# Tuning a helical minibinder against OHCU decarboxylase

The target is 2-oxo-4-hydroxy-4-carboxy-5-ureidoimidazoline (OHCU) decarboxylase from *Amia calva*.

Target sequence: MDMRQVNSLSYEEFVETFGNVVERCPVVAAAVWSGRPFANSHDLEASIGEFIDSLPVAGQEGIVRCHPDLAGRDLKRGALTAESRGEQTQAGLTLLDAGDAARMNRLNAQYKERFGFPFVICARMNNKEEILLRLAERLGNEPAQERQCAIEEVKKICQLRLQDIIQCPATHTKL

Starting binder, 63 residues: SELERRIANVIRLIKEFAEKVKEGSSEEQVEEALPYLPELAVKMVEKLIEEEEEEEEEEEEEQ

Folding the sequences together gives this model.
């Protein structure tokens, strides 16, 4: 889809098309639709980032809570969105051995207990070994610092998902 | 009407997001966010209304 097509989408088409660029948080697409016309994909990305940054702390945590666990139950039982499933598979999270899977599950539980939201990292930019390392490292962050790290990763995921939609117009995820 | 369906959709999306905000938030955190979500809904609805008014004006100007 090119930018002329993006800027011509109705409200309903826009929310359907971009409703999962921030995982399971279609209110973000709804909120930025009125900012059209967007000059390019970076302009749309920036508008989304500005909306996220405008939220109070509890709102930003709400965005992070919309995200699935990495290598969790939803991956095993096929309950992820198509985007999340593809991202986790590409990072090799379907291929964790039993030891690494158990370690990931333990660290995910510790992370959620400490911060109140799931660990989020852009799986398309990391392999499974890097993900385990970063999860262990980020467990030690201060709560406000970790919320900001999580939001930065949400924005990286959004950037790559936007690139998939705008650079591949013949294979829409629209239903 | 189409505008009414869009407004209902905005309200629904805000309510769904509000549930995620509440799931892990303390009572104090919810109170801090409490005025923001209704204000966001109002702003989004106002934008929908403005868009419809602009479309009506543009259609009247096209001859």
């Amino acid at each position: 889809m090119d930018m002329r097509q993006v800027n011509s989408l109705s409200y309903e088409e826009f929310v359907e098309t971009f409703g999962n660029v921030v995982e399971r948080c279609p209110v973000v697409a709804a909120a930025v639709w009125s900012g059209r016309p967007f000059a390019n994909s970076h302009d749309l990305e920036a508008s989304i980032g500005e909306f996220i940054d405008s939220l109070p702390v509890a709102g930003q945590e709400g965005i992070v809570r919309c995200h699935p666990d990495l290598a969790g139950r939803d991956l095993k039982r096929g309950a992820l969105t198509a985007e999340s499933r593809g991202e986790q598979t590409q990072a090799g999270l379907t291929l964790l051995d039993a030891g690494d899977a158990a370690r990931m599950n333990r660290l995910n539980a510790q992370y959620k207990e400490r911060f109140g939201f799931p660990f989020v990292i852009c799986a398309r930019m990391n392999n499974k070994e890097e993900i385990l390392l970063r999860l262990a490292e980020r467990l030690g962050n201060e709560p406000a610092q970790e919320r900001q790290c999580a939001i930065e990763e949400v924005k990286k995921i959004c950037q790559l998902r936007l690139q998939d939609i705008i650079q591949c117009p013949a294979t829409h995820t629209k239903l | 009407s189409e505008l009414e369906r869009r407004i209902a959709n905005v309200i629904r999306l805000i309510k769904e997001f509000a549930e995620k905000v509440k799931e892990g938030s303390s009572e104090e955190q919810v109170e801090e966010a409490l005025p923001y979500l209704p204000e966001l809904a109002v702003k989004m609805v106002e934008k929908l209304i403005e868009e419809e008014e602009e479309e009506e004006e543009e259609e009247e100007e096209e001859q």

The site is mostly helical. Target Tyr11, Pro26, Val27 and a stretch from Ala58 to Cys66 meet the binder's first helix. Target Ala30, Ala31, Trp33, Phe51, Leu55 and Pro56 meet the second. Charged side chains on the target side include Glu12, Arg36 and Arg65.

All structures and binding outcomes here are computed, not measured. Each mutant of the binder is built from, and compared with, the best design so far, called the reference.

## L13V + Y36L

Binder Leu13, in helix 1, rests on target Pro26 and Val27. Binder Tyr36, in helix 2, hydrogen-bonds to target Ser54 and lies against Leu55 and Pro56. With both made smaller, the mutant is predicted to bind far worse and is discarded.

Val13 keeps the same partners, but Leu36 retains only target Pro56, and binder Ile14 and Phe17 also lose contacts. Looser packing is a likely cause, though either substitution could be responsible.

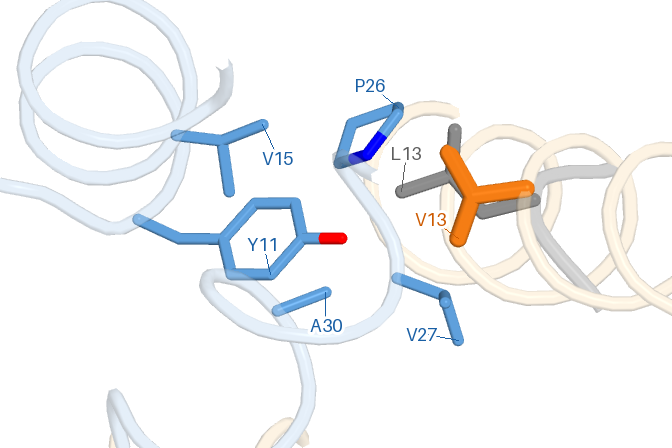
L13V beside target Tyr11, Pro26 and Val27, with the old side chain gray, the new one orange and target residues blue. These views use one predicted model apiece and draw its polar contacts as dashes; the description keeps to bonds found in a majority of the models.

## F17W + A33Y

Binder Phe17, in helix 1, sits among target Cys25, Val27, Gly59, Gly62 and Ile63. Binder Ala33, in helix 2, grazes target Pro56 and Ala58. Enlarging both leaves predicted binding about the same, so the reference stands.

Trp17 trades target Cys25 for Leu55 and hydrogen-bonds to the Gly59 backbone, while Tyr33 covers target Pro56, Ala58 and Gly59. There seems to be room for larger rings, but no net reward.

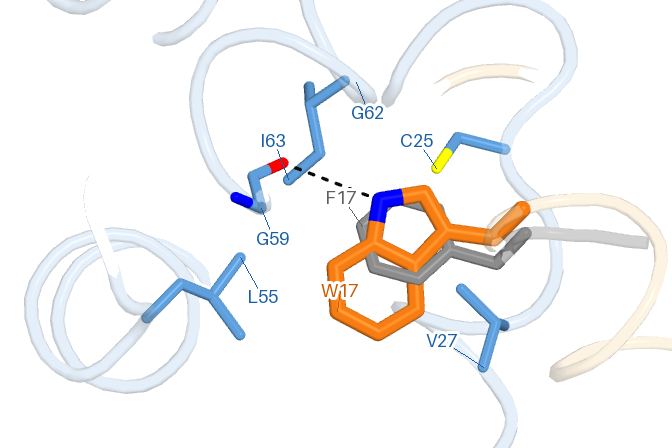
F17W among target Cys25, Val27, Leu55, Gly59, Gly62 and Ile63.

## V21I + M44I

Binder Val21, in helix 1, touches target Ala58 and makes a backbone hydrogen bond with Arg65. Binder Met44, in helix 2, spans target Val27, Ala30 and Ala31. With isoleucine at both positions, predicted binding is essentially unchanged, and the mutant is set aside.

Ile21 adds target Gly59, whereas Ile44 gives up target Val27. These small changes may offset each other.

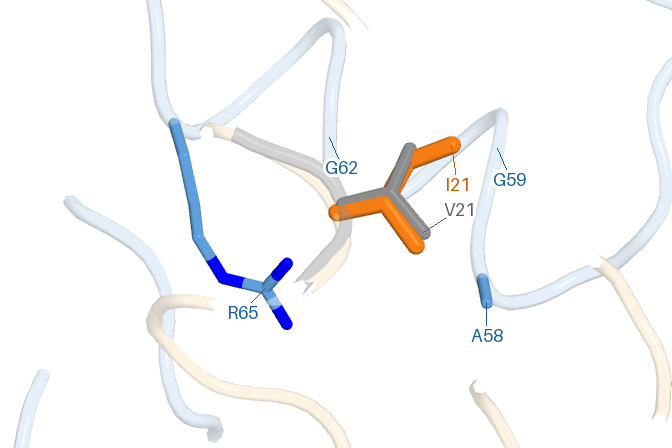
V21I near target Ala58, Gly59, Gly62 and Arg65.

## V21Y + E51L

Binder Val21, beside target Ala58 and Arg65, becomes tyrosine. Leucine replaces Glu51 in helix 2, which touches target Trp33 and forms a salt bridge with Arg36. This pair is predicted to bind worse and is dropped.

Tyr21 loses the backbone bond to target Arg65, and binder Phe17 and Lys20 lose target Gly62, suggesting that the ring displaces helix 1. Leu51 cannot form a salt bridge, although binder Glu55 takes over that pairing.

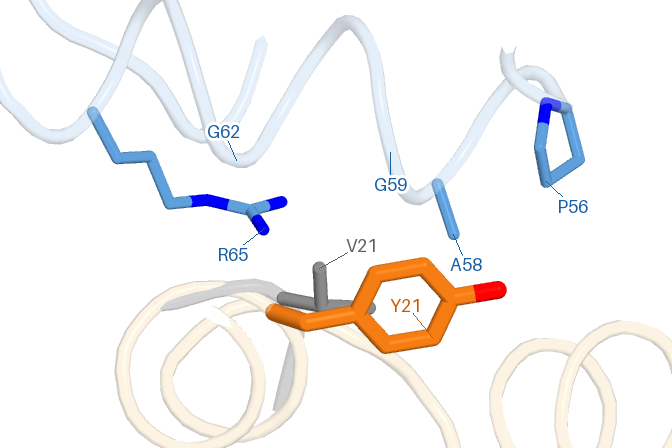
V21Y near target Pro56, Ala58, Gly59, Gly62 and Arg65.

## R6N + M44I

Binder Arg6, in helix 1, lies against target Tyr11 and forms a salt bridge with Glu12. It becomes asparagine, while Met44, over target Val27, Ala30 and Ala31, becomes isoleucine. The mutant is predicted to bind better and becomes the reference.

Asn6 stays on target Tyr11, and Ile44 on the target alanines. Binder Arg5 now pairs with target Glu12, and binder Glu2 no longer sits close to that like charge. Reduced repulsion may explain the gain, but neither substitution is tested alone.

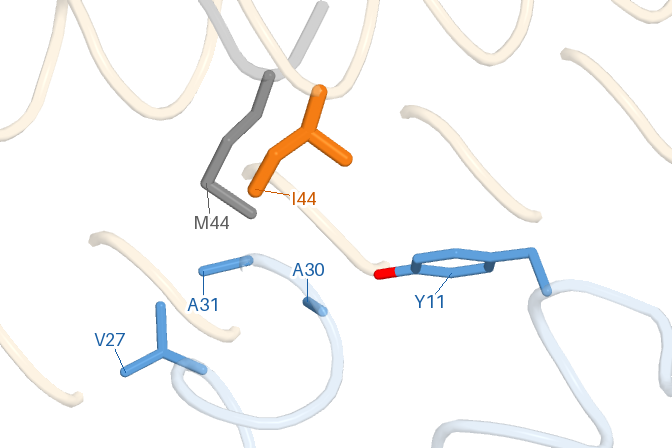
M44I with target Tyr11, Val27, Ala30 and Ala31.

## L13I + K20L

Binder Leu13 contacts target Pro26 and Val27. Further along helix 1, Lys20 lies across target Gly62, Arg65 and Cys66. Substituting isoleucine and leucine gives a mutant predicted to bind worse, so neither is kept.

Ile13 retains its partners, but Leu20 keeps only target Cys66 and a backbone bond to Arg65. As with L13V, binder Ile14 and Phe17 lose contacts, hinting that β-branching at position 13 disturbs nearby packing.

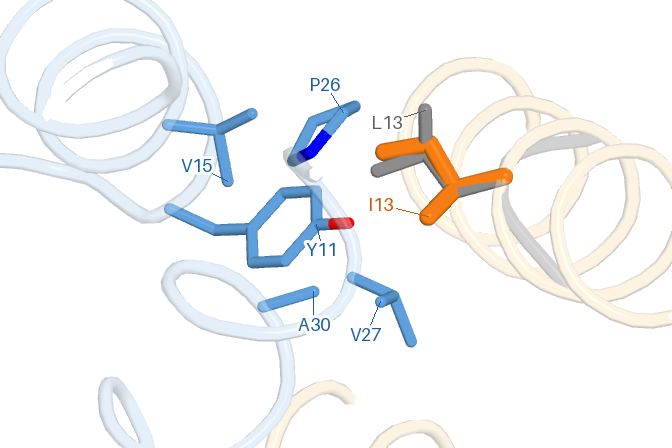
L13I beside target Tyr11, Val15, Pro26, Val27 and Ala30.

## S25G + E57A

Ser25, in the binder's loop, only brushes target Glu61 and Arg65, and Glu57 in helix 2 has no lasting target contact. Predicted to bind slightly better, this mutant becomes the reference.

The contacts are unchanged and do not explain the gain.

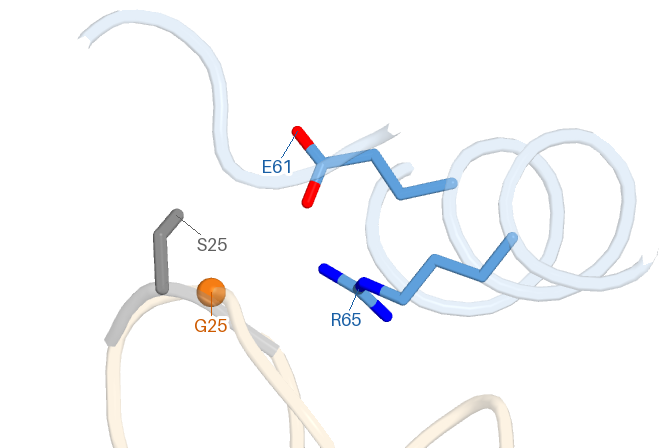
S25G near target Glu61 and Arg65.

## Y36F + E53A

Y36F removes the hydroxyl from binder Tyr36, which bonds to target Ser54 and touches Leu55 and Pro56. Binder Glu53, in helix 2, has no regular partner on the target. The prediction hardly moves, and the reference stays.

Phe36 lies against target Phe51 and Leu55, so nonpolar packing may compensate for the lost hydrogen bond.

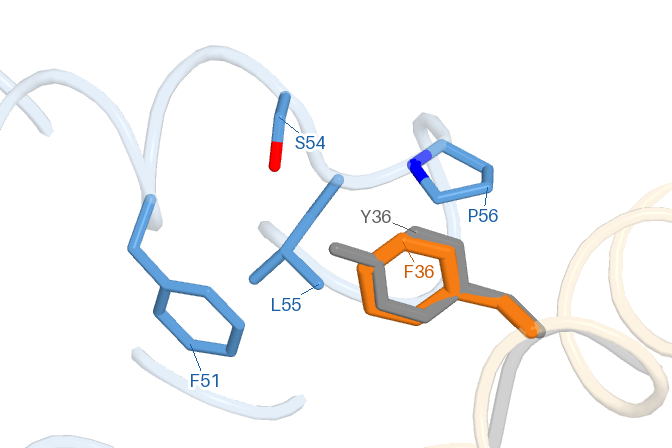
Y36F with target Phe51, Ser54, Leu55 and Pro56.

## I14V + V21I + P35E

In helix 1, Ile14 touches target Val27, and binder Val21 touches target Ala58. Pro35, in helix 2, makes no consistent contact. The triple mutant is predicted to bind slightly better, and all three substitutions carry forward.

Val14 largely withdraws from target Val27, while Ile21 adds target Gly59 and a backbone bond to Arg65. Binder Phe17, Gln29 and Glu32 reach target Leu55, Val57 and Pro56, respectively. Removing a proline may help helix 2 settle, but the credit cannot be divided.

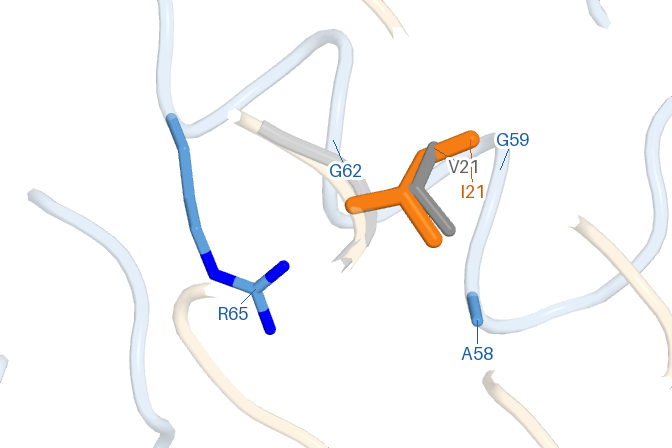
V21I beside target Ala58, Gly59, Gly62 and Arg65.

## F17L + E23D + G24E

Binder Phe17 now contacts target Cys25, Val27, Leu55, Gly59, Gly62 and Ile63. Binder Glu23 and Gly24, where helix 1 meets the loop, skim target Arg65. Changing all three gives far worse predicted binding, and the reference is retained.

No reliable bound arrangement emerges, so new contacts cannot be read. Leucine may cover the target glycines less well than a flat ring, though the other substitutions could also distort the turn.

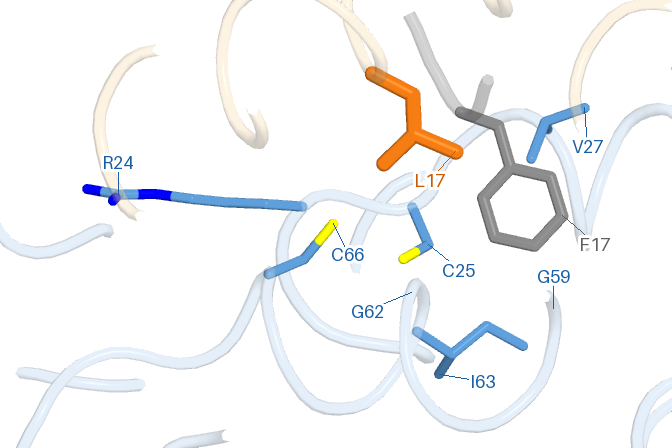
F17L with target Cys25, Val27, Gly59, Gly62, Ile63 and Cys66.

## Q29E + Y36F

Gln29, in binder helix 2, touches target Val57, and binder Tyr36 meets target Ser54, Leu55 and Pro56. The mutant is predicted to bind about as well as the reference and is not adopted.

Glu29 lies near the like charge of target Glu61, and Phe36 keeps its packing without the hydrogen bond. Together these apparently cost little.

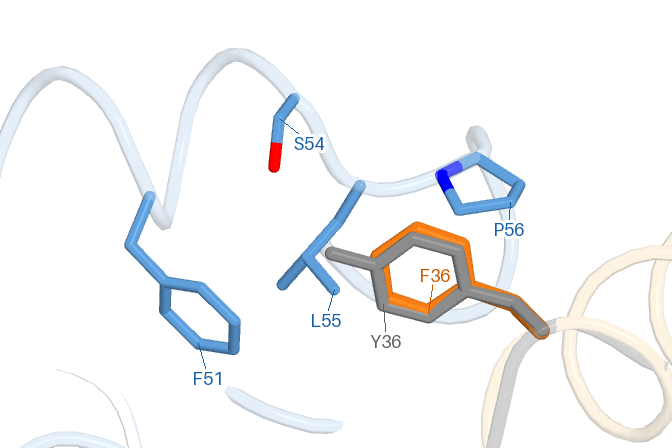
Y36F beside target Phe51, Ser54, Leu55 and Pro56.

## F17L + I21V + Q29E

Binder Phe17 covers the patch around target Gly59 and Gly62. Binder Ile21 meets target Ala58, Gly59 and Arg65, and binder Gln29 meets target Val57. This combination is predicted to bind far worse and is rejected.

The binder's placement is too uncertain to describe. Valine at 21 and glutamate at 29 have each been tolerated, so suspicion falls on F17L.

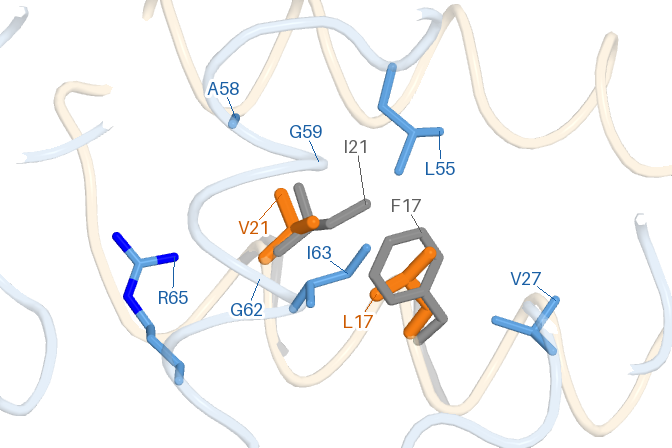
F17L + I21V with target Val27, Leu55, Ala58, Gly59, Gly62, Ile63 and Arg65.

## F17L + I21L + G24L

Leucine replaces binder Phe17 over the target glycines, Ile21 beside target Ala58, and Gly24 at the fringe of target Arg65. Predicted binding is far worse, and the reference stands.

Again the complex cannot be modelled with confidence. F17L is common to all three such mutants, which suggests that hydrophobicity alone cannot replace the ring's size and shape.

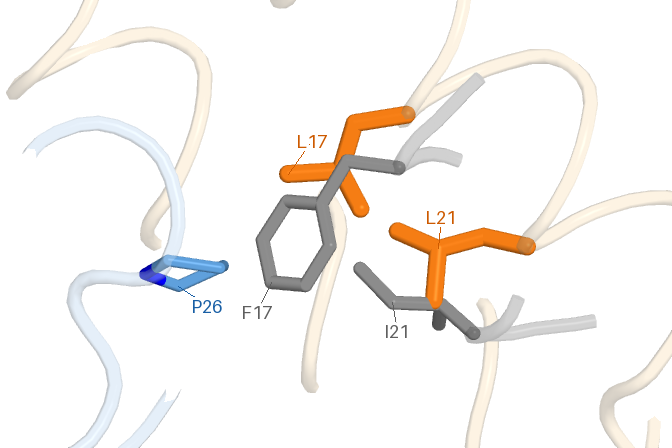
F17L + I21L near target Pro26, with the reference binder overlaid on the mutant's pose.

## Y36F + E52D

Binder Tyr36, on target Ser54, Leu55 and Pro56, changes together with Glu52, a helix 2 residue without a stable target contact. No appreciable change in binding is predicted, and neither substitution is kept.

Phe36 loses the hydrogen bond but adds target Phe51, which looks like an even exchange.

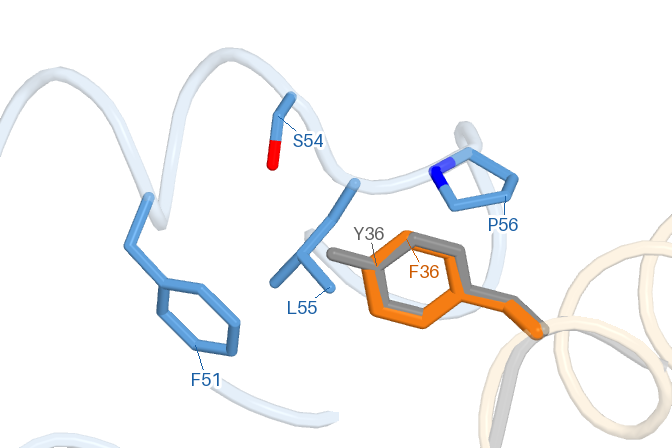
Y36F among target Phe51, Ser54, Leu55 and Pro56.

## I21V + G25S

These substitutions restore two starting residues. Binder Ile21 contacts target Ala58, Gly59 and Arg65, while binder Gly25 grazes target Glu61 and Arg65. Predicted binding stays level, leaving the reference in place.

Val21 retains only target Ala58, and Ser25 has no persistent contact. Both positions appear tolerant of these small changes.

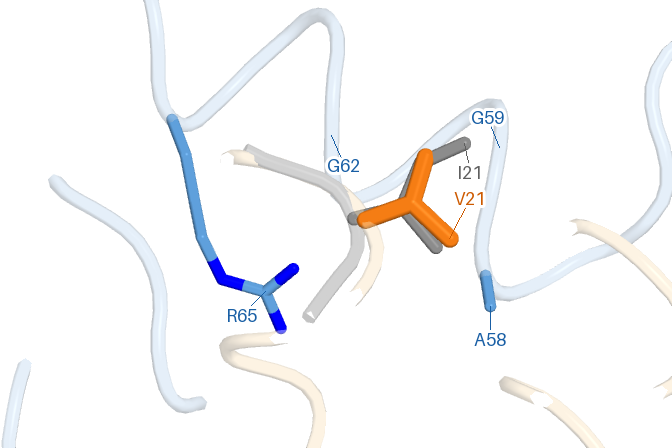
I21V near target Ala58, Gly59, Gly62 and Arg65.

## Y36F + P38A

Binder Tyr36, hydrogen-bonded to target Ser54, becomes phenylalanine. Pro38, in helix 2 and lacking a regular target contact, becomes alanine. This mutant is predicted to bind slightly better and takes over as the reference.

Phe36 lies against target Phe51, Ser54, Leu55 and Pro56, while binder Gln29 leaves target Val57. The other Y36F mutants are neutral, so replacing proline with helix-friendly alanine may contribute, although P38A is not tested alone.

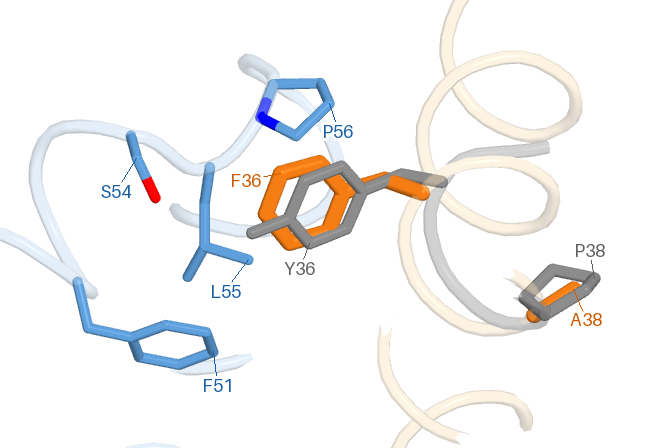
Y36F + P38A with target Phe51, Ser54, Leu55 and Pro56.

## F17Q + K20N

Polar amides replace binder Phe17, on the patch around target Val27 and Gly62, and binder Lys20, on target Gly62, Arg65 and Cys66. The mutant is predicted to bind worse and is discarded.

Gln17 hydrogen-bonds to the backbone of target Gly62 but packs only against Val27. Asn20 keeps its backbone bond to target Arg65 while losing the packing there. The new bond probably cannot repay the lost nonpolar contact.

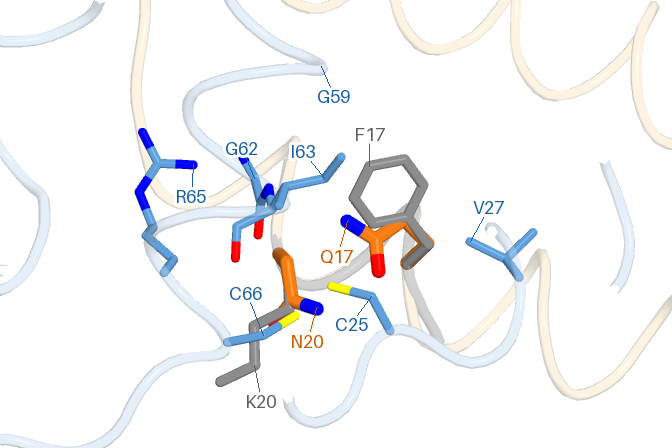
F17Q + K20N with target Cys25, Val27, Gly59, Gly62, Ile63, Arg65 and Cys66.

## G24W + I44V

Binder Gly24 scarcely reaches target Arg65, and binder Ile44 rests on target Ala30 and Ala31. Enlarging the first and trimming the second makes little predicted difference, so the reference remains.

Trp24 reaches target Phe115 and Gly116, while Val44 makes only glancing contacts. A gain at the loop may cancel a loss in helix 2.

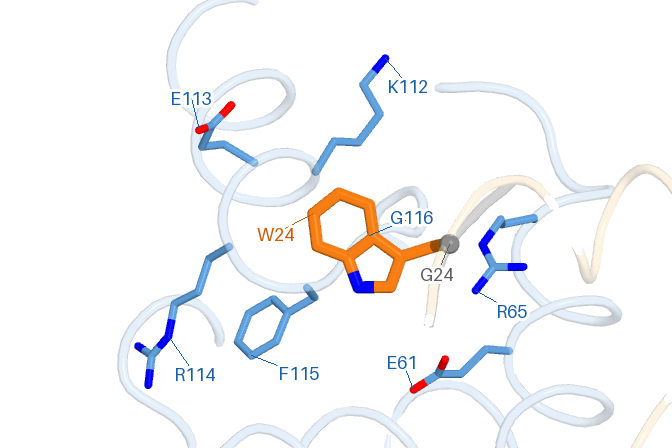
G24W near target Glu61, Arg65, Phe115 and Gly116.

## The resulting design

The best design carries R6N + I14V + V21I + S25G + P35E + Y36F + P38A + M44I + E57A. It is predicted to bind far better than the starting binder, and its interface is modelled with confidence.

Final sequence: SELERNIANVIRLVKEFAEKIKEGGSEEQVEEALEFLAELAVKIVEKLIEEEEEEEAEEEEEQ

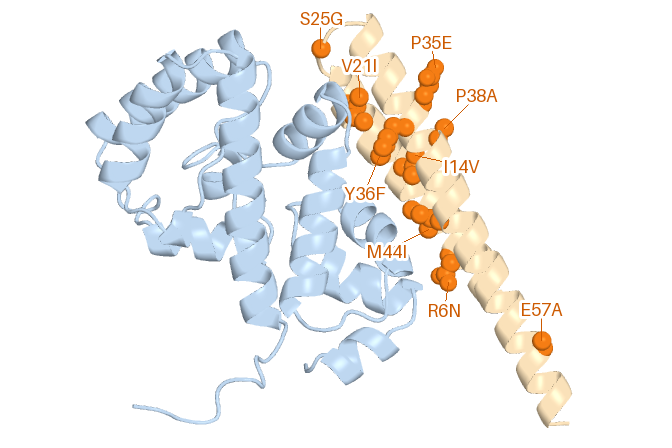
The final complex, with the target pale blue, the binder pale orange and side chains that differ from the start as orange spheres.

## What this target wants from a binder

Above all, the predictions favor an aromatic ring at binder position 17, against target Val27, Gly59, Gly62 and Ile63. Phenylalanine serves, and tryptophan appears tolerated. Around it, they favor leucine at 13, lysine at 20, and isoleucine or valine at 21. Binder Asn6, Asn9 and Val10 gather around target Tyr11.

On helix 2, the favored design places an aromatic ring at 36 beside target Leu55 and Pro56. Aliphatic side chains at 40, 44 and 48 cover target Phe51, Ala30, Ala31 and Trp33. Binder Arg5 and Glu51 supply opposite charges for target Glu12 and Arg36. Replacing the prolines in this helix accompanies slight predicted gains.

The substitutions to avoid, all judged in combination with others, are leucine or glutamine at 17, β-branched residues at 13, leucine or asparagine at 20, leucine at 36, and V21Y + E51L. Extra bulk at 24 or 33 adds contacts without a net predicted benefit in the mutants tried.